# Side-chain swaps in a minibinder against a DUF3168 protein

The target was a DUF3168 domain-containing protein from Alphaproteobacteria.

Target sequence: MSATVETGVWQALRARVATLPGFTINWPMEPFTPPSAGGKLLPFVECRHMPNRVNRVFIGSDAPQERPGILQITLCWPASEIGTGSGKTHPDVLIQRAGEIAAHFPTDHRMTFQGVSVRVERAPDVAQPYRDDAYWRAPVSVRYRCYA

Starting binder: HLSESQRIQRAFAAAFLAYFRDPDDPAARRRLRRAARRYRRLLRRLGQDPGNPHARALWERFPDLFPDDQ

This is the structural model for those sequences.
């Protein structure tokens, strides 16, 4: 059974996210246990796929459609490890690492699965971190576009 | 049996996809520019240029493919 366009878009994006170095990934629709070692929580990234409205951009009924969306990658860093004191991770490291995640998805980067081609539309948006429960979270929003 | 209009539209869509997959390929760029010119002439014959919302969306996304023809 060949993949639908929707599956192809997701699989192309997922394959690129899977190459992010050094992070446990919380995948959508999969069970997840936050990583820990020696009783300490560890950082991870959370991945959400938000396909947007399909747009007709060609007149022909059998022509490809414009399929934009957002891939949101949220860096989650244990709040207990953030601070300016000895042995703490400085808050600027969180912003730095979120920027490195953004750099993994440069403008016009191409991702392909079974003939479905997805391209990064612009430099990802890195939002200011916010506190949620045990973690500081820094969302990175990757806007993409596909024609299929 | 495709009409001329259908052939122009299909050629433009195919050229756009080839360009989108590999925008640095000079042959893909050339084919797209030729197909885009034919497509614009078709839209003008149909009374739809520049008011066609599909053409406007592509101009906004890829302005270097549709140079100013004024």
């Amino acid at each position: 059974m060949s993949a639908t366009v929707e599956t192809g878009v997701w699989q192309a994006l997922r394959a690129r996210v899977a190459t992010l170095p050094g992070f446990t990934i919380n995948w959508p629709m999969e069970p997840f246990t936050p990583p820990s070692a020696g009783g300490k929580l560890l950082p991870f990234v959370e991945c959400r796929h938000m396909p947007n409205r399909v747009n007709r951009v060609f007149i022909g009924s059998d022509a490809p459609q414009e399929r934009p969306g957002i891939l949101q990658i949220t860096l989650c860093w244990p709040a207990s490890e953030i601070g300016t004191g000895s042995g703490k991770t400085h808050p600027d490291v969180l912003i730095q690492r979120a920027g490195e995640i953004a750099a993994h998805f440069p403008t016009d980067h191409r991702m392909t699965f079974q003939g479905v081609s997805v391209r990064v539309e612009r430099a990802p948006d890195v939002a200011q971190p916010y506190r949620d429960d045990a973690y500081w979270r820094a969302p990175v929003s990757v806007r993409y576009r596909c024609y299929a | 049996h495709l009409s001329e209009s259908q052939r122009i539209q299909r050629a433009f869509a195919a050229a756009f996809l080839a360009y989108f997959r590999d925008p640095d390929d000079p042959a893909a760029r050339r084919r797209l520019r030729r197909a885009a010119r034919r497509y614009r002439r078709l839209l003008r014959r149909l009374g739809q240029d520049p008011g066609n919302p599909h053409a406007r969306a592509l101009w906004e996304r890829f302005p270097d493919l549709f140079p100013d023809d004024q």

All structures and outcomes here are computed predictions, plausible but untested by experiment.

## Step 1: L17R + F62R

With L17R + F62R, predicted binding suffered. Binder L17, in helix 1, had rested against target P64 and Y147, and binder F62, in a loop, also met Y147. The variant could not be placed reliably on the target. Charged arginines probably suited this ring-lined surface poorly, though neither was tested alone. The starting design was retained.

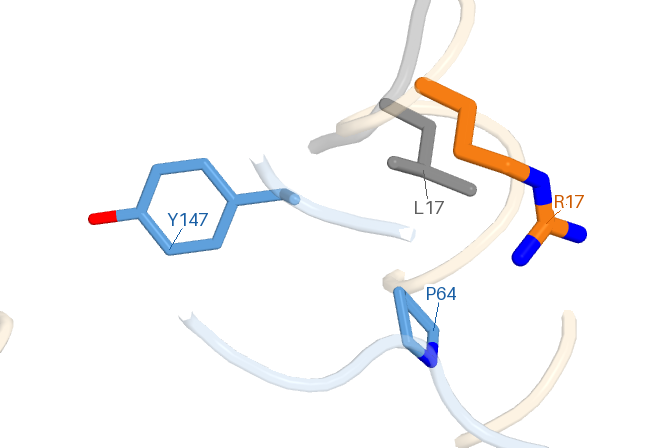
L17R beside target P64 and Y147, with the old side chain gray, the new one orange and target residues blue. Here and below, any dashes link polar atoms that lie close in one sampled model; the discussion ignores those that don't recur across predictions.

## Step 2: L2P

The model flagged L2P for a possible affinity gain, and it became the best design so far. Neither residue at this loop position near the binder's N-terminus touched the target consistently, so any effect was presumably indirect. Elsewhere, binder Y39 gained a hydrogen bond to the backbone of target I59 and binder A57 met target V57, while binder P23 eased away from target R110.

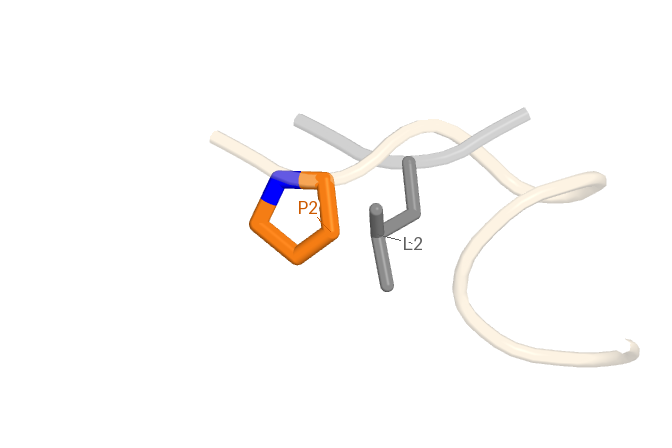
L2P, with no target residue near enough to draw.

## Step 3: D22G + Q48R

Where D22G + Q48R was made, predicted affinity fell steeply. Both were binder loop positions, with D22 only grazing target R110 and Q48 only grazing target I59. No trustworthy complex emerged, and such light contacts did little to explain so large a loss. The pair was dropped.

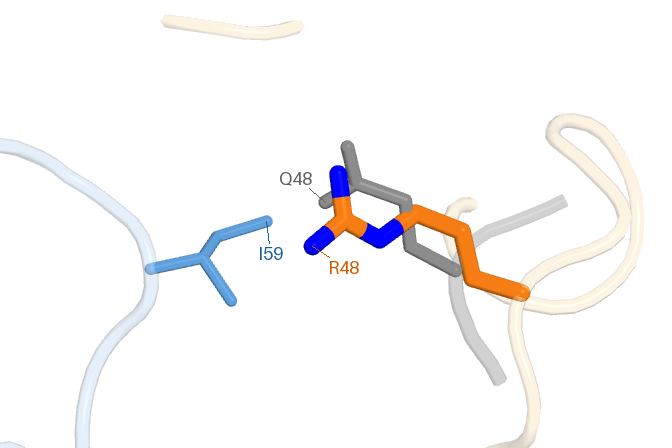
Q48R beside target I59.

## Step 4: F20D + P23Y

As a result of F20D + P23Y, computed affinity decreased, and neither swap was kept. Binder F20, in helix 1, had lain across target R119, C146 and Y147. Aspartate instead made a salt bridge and a backbone hydrogen bond with R119. In the following binder loop, Y23 hydrogen-bonded to R119, which proline had only brushed, and leaned on target D108.

The new polar bonds apparently could not repay the loss of the ring's packing. Binder A13, Y39 and A57 also gave up interactions, including the hydrogen bond to target I59.

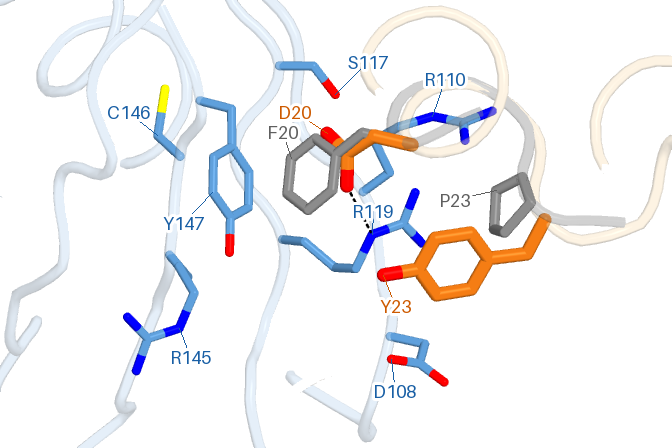
F20D + P23Y among target D108, R110, R119, C146 and Y147.

## Step 5: Q48M + A55S

Compared with the best design so far, Q48M + A55S was predicted to reduce affinity and was set aside. Binder position 48 skimmed target I59 before and after, while position 55, in helix 3, traded a faint contact with I59 for one with target V57. Binder H54 reached I59, but Y39 lost its hydrogen bond there and A57 left V57. Those indirect losses may have mattered most.

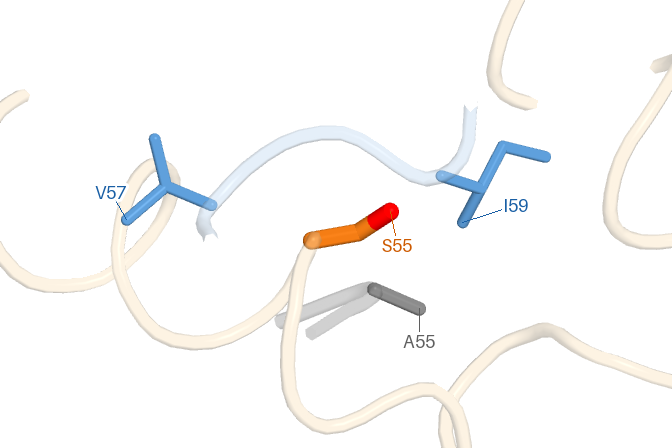
A55S near target V57 and I59.

## Step 6: P23Y + N52K + A55E

Per the model, P23Y + N52K + A55E probably impaired recognition of the target. Binder P23 had sat at the fringe of target R119, and binder N52 and A55 at the fringe of target I59. The variant had no dependable placement. New charges beside a nonpolar isoleucine may have been unwelcome, but the cause could not be singled out. None of the swaps was carried forward.

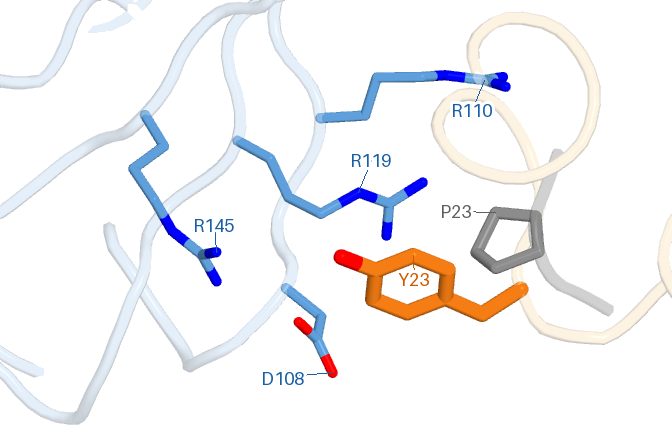
P23Y near target D108, R110, R119 and R145.

## Step 7: L58F + F62Y

With L58F + F62Y, predicted binding improved, and both swaps were kept. At binder position 58, in helix 3, phenylalanine met the same target residues as leucine had: V57, F58 and Y147. Its broader ring may have filled this largely aromatic patch better. Binder Y62 only brushed target R119 and Y147, having loosened the old contact with Y147, though the swaps' contributions were not separated.

Binder F20 also reached target S117, and binder A13 left target F58. Binder N52 took over the hydrogen bond to the backbone of target R56 from binder H54, which shifted to target N55.

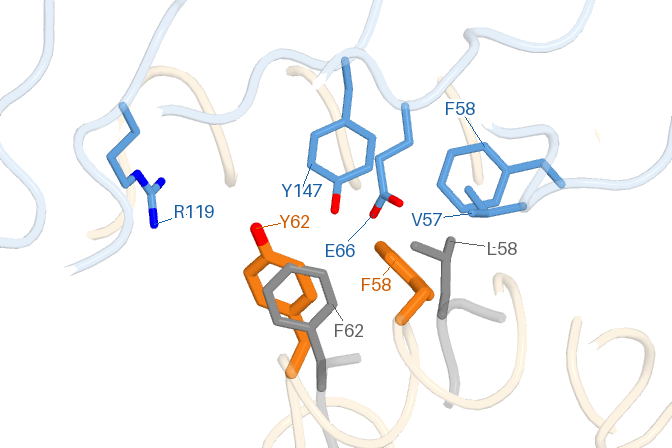
L58F + F62Y beside target V57, F58, R119 and Y147.

## Step 8: Y39L + F58N

The model flagged Y39L + F58N for a possible severe loss of affinity, and the pair was discarded. Binder Y39, in helix 2, had both pressed against target I59 and hydrogen-bonded to its backbone, a bond that a leucine side chain cannot make. Asparagine at binder position 58 put a small polar group where a ring had been. No reliable complex was found, and either change could have been responsible.

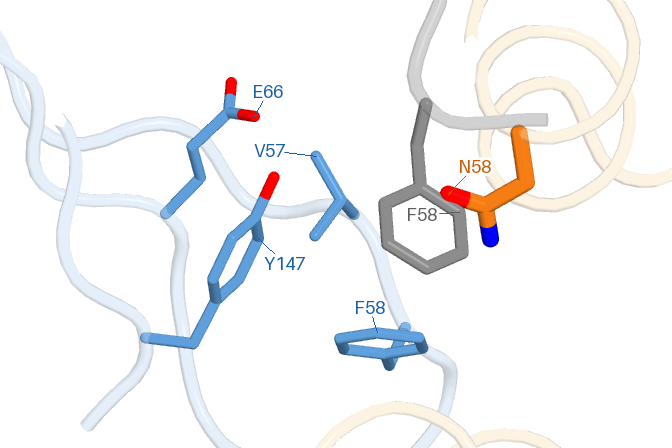
F58N near target V57, F58, E66 and Y147.

## Step 9: L43N + F58Y

Where L43N + F58Y was made, expected affinity dropped sharply. Binder L43, in helix 2, had nestled against target I59, and binder F58 against target V57, F58 and Y147. The model could not settle on a placement. Both swaps brought polar groups to hydrophobic contacts, plausibly at a cost in shedding water, and neither was kept.

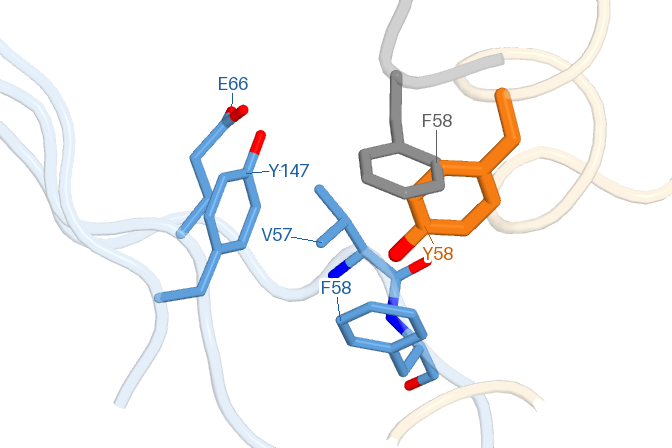
F58Y near target V57, F58, E66 and Y147.

## Step 10: Y39W + A55V

As a result of Y39W + A55V, computed affinity decreased greatly, and the variant was dropped. Binder W39 lost both the hydrogen bond and the packing with target I59, merely skirting target V57. Valine at binder position 55 met V57 more loosely than alanine had. Binder A13 regained target F58, but binder L43 left I59 and N52 lost its bond to target R56. The added bulk seemed to unseat this target loop.

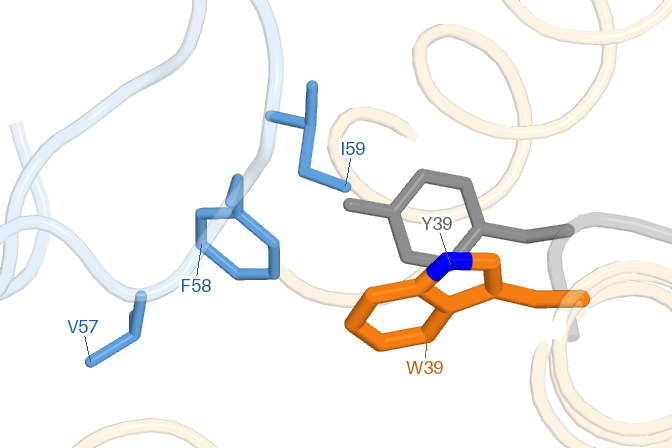
Y39W near target V57, F58 and I59.

## Step 11: Y39W + H54Q

Y39W + H54Q was predicted to reduce affinity far below that of the best design so far, which was retained. Binder H54, in helix 3, had leaned on target N55, but the variant gave no credible complex to compare. Tryptophan was the likelier cause, given its poor fit at target I59 in the previous step, although glutamine could not be cleared.

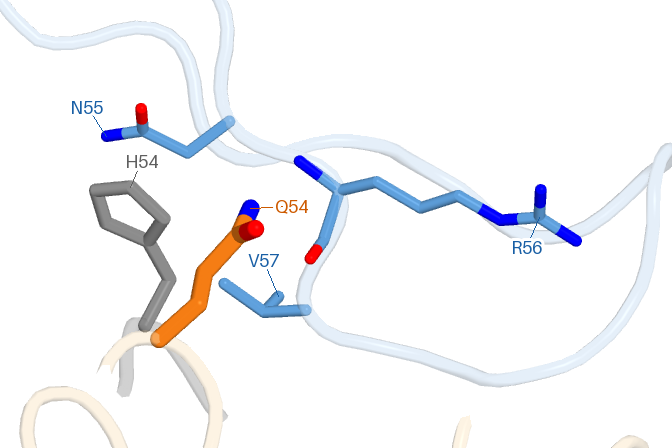
H54Q near target N55, R56 and V57.

## Step 12: S5E + P50E + H54D

Per the model, S5E + P50E + H54D probably enhanced recognition, and all three swaps were carried forward. Binder positions 5, in helix 1, and 50, in a loop, had no lasting contact with the target before or after. Binder D54 stayed against target N55 and added a salt bridge to target R53.

That charge pairing was the most direct explanation, though it was not isolated. The predicted gain came despite binder N52 losing its bond to target R56 and binder A55 slipping from target V57.

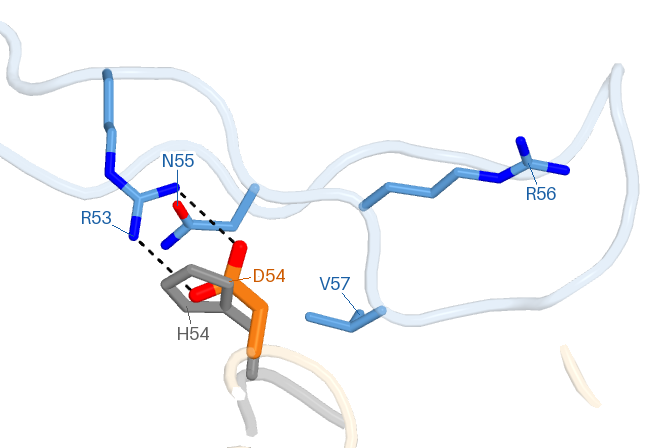
H54D beside target R53, N55, R56 and V57.

## Step 13: Y39M

With Y39M alone, predicted binding suffered badly, and tyrosine stayed. Methionine still lay against target I59 but lost the hydrogen bond to its backbone. A new bond between binder Y62 and target Y147 did not compensate. Together with the leucine and tryptophan variants, this suggested that hydrophobic contact was insufficient here: tyrosine offered both a rigid ring and a well-placed hydroxyl.

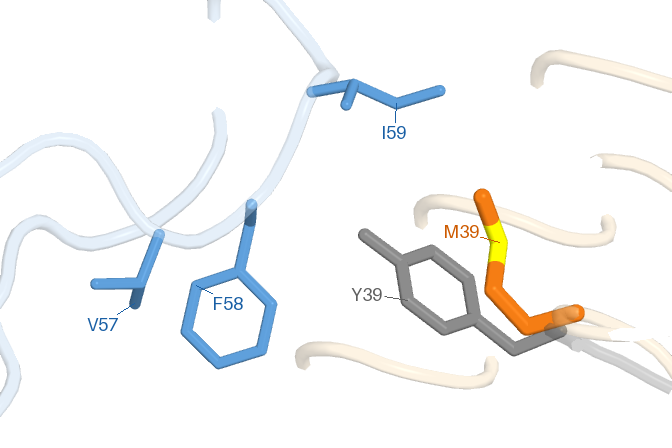
Y39M near target V57, F58 and I59.

## Step 14: F12H + F66Y

The model flagged F12H + F66Y for a possible affinity gain, and the pair entered the best design so far. Histidine at binder position 12, in helix 1, kept a ring against target F58. Binder loop position 66 made no sustained target contact with either residue.

Binder N52 recovered its bond to target R56 and binder A55 its contact with target V57, while binder P23 drew away from target R110. The swapped residues' own contacts did not explain the gain.

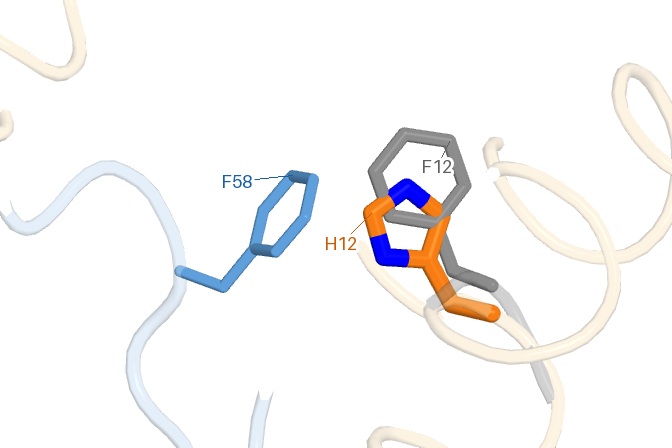
F12H beside target F58.

## Step 15: D22M + P23M + A55G

Where D22M + P23M + A55G was made, modelled affinity plunged, and the swaps were discarded. Binder D22 had by then formed a salt bridge with target R110, which methionine could not replace. Binder P23 had lightly touched target R110 and R119, and binder A55 had rested on target V57. No convincing complex remained. Losing the charge pair, loosening the loop and putting glycine in a helix could each have contributed.

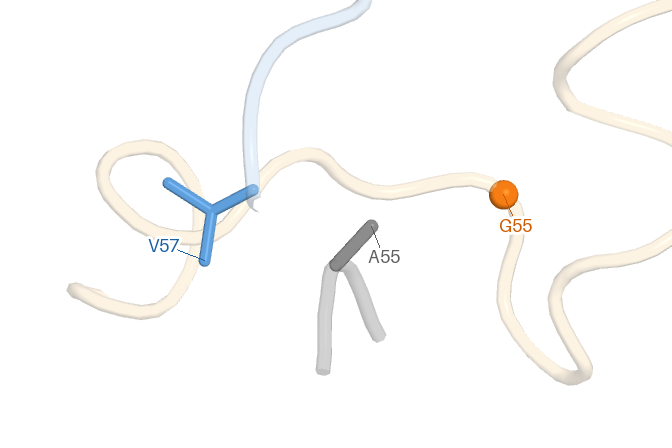
A55G near target V57, with the variant laid onto the earlier design's pose.

## Step 16: L17K + R21W

As a result of L17K + R21W, both in helix 1, predicted affinity decreased, and neither was kept. Binder K17 still met target P64 but lost Y147. Binder W21 preserved the backbone hydrogen bond to target R110 and added contacts with target T112, G115 and S117. As with arginine in step 1, a charge at binder position 17 seemed a poor substitute for leucine, although both tests included another swap.

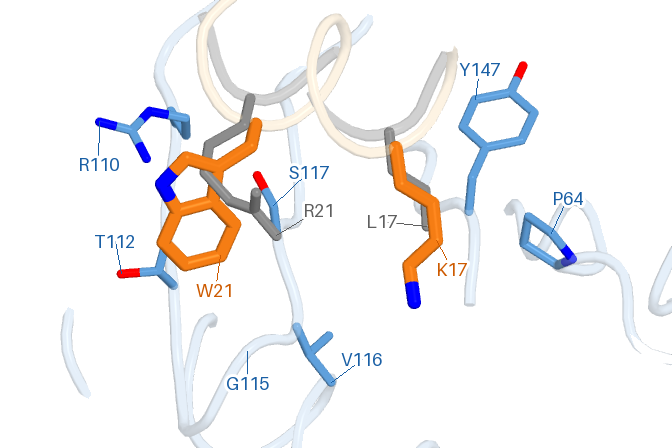
L17K + R21W among target P64, R110, T112, G115, S117 and Y147.

## Step 17: F20W

Compared with the best design so far, F20W was predicted to roughly preserve affinity, and phenylalanine was retained. Tryptophan kept the contacts with target S117, R119, C146 and Y147, reached R145, and added hydrogen bonds involving backbone atoms at S117 and R119. Binder Q9 met target I59 and P23 met target R110, but binder R21 lost its bond to R110. The site apparently accepted a larger ring without rewarding it.

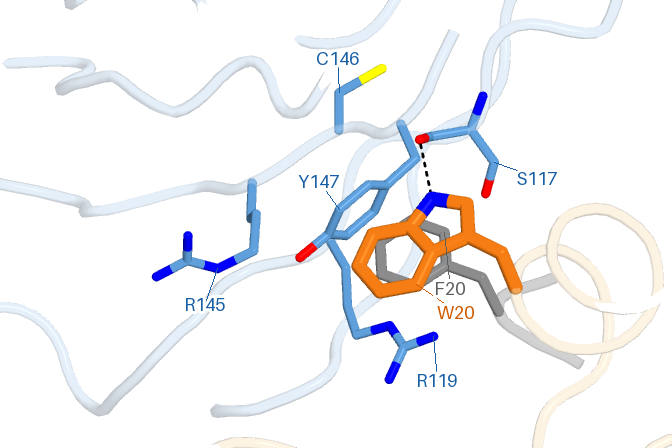
F20W against target S117, R119, R145, C146 and Y147.

## The resulting design

The best design overall came from step 14 and carried L2P + S5E + F12H + P50E + H54D + L58F + F62Y + F66Y. Its interface was modelled with confidence, and it was predicted to bind far better than the starting design.

Final binder: HPSEEQRIQRAHAAAFLAYFRDPDDPAARRRLRRAARRYRRLLRRLGQDEGNPDARAFWERYPDLYPDDQ

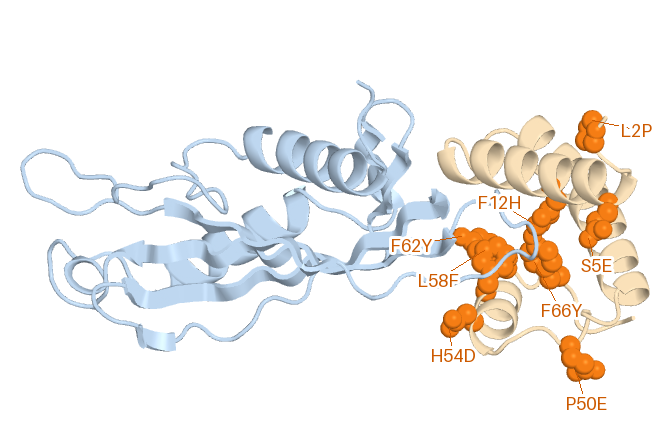
The whole final complex, with the target pale blue, the binder pale orange and side chains that differ from the start as orange spheres.

## What this target wanted from a binder

The predictions favored nonpolar cover for the target loop from V57 to I59. Binder Y39 had the clearest support, combining packing with a backbone hydrogen bond at I59, alongside binder L42 and L43. Binder H12, F16 and F58 met target F58, and the small binder A55 fitted against target V57. Around target Y147, the model favored hydrophobic side chains at binder positions 16, 17 and 58, and an aromatic ring at 20.

Charge was best placed around this core, where binder R10, D22, D54 and R61 paired with target D62, R110, R53 and E66, respectively, although R61 also lay near the like-charged target R145.

The predictions argued most firmly against replacing binder Y39. Less certainly, since these swaps came in combinations, they disfavored charges at binder positions 17 and 20, polar groups at 43 and 58, and replacing D22, P23 or A55.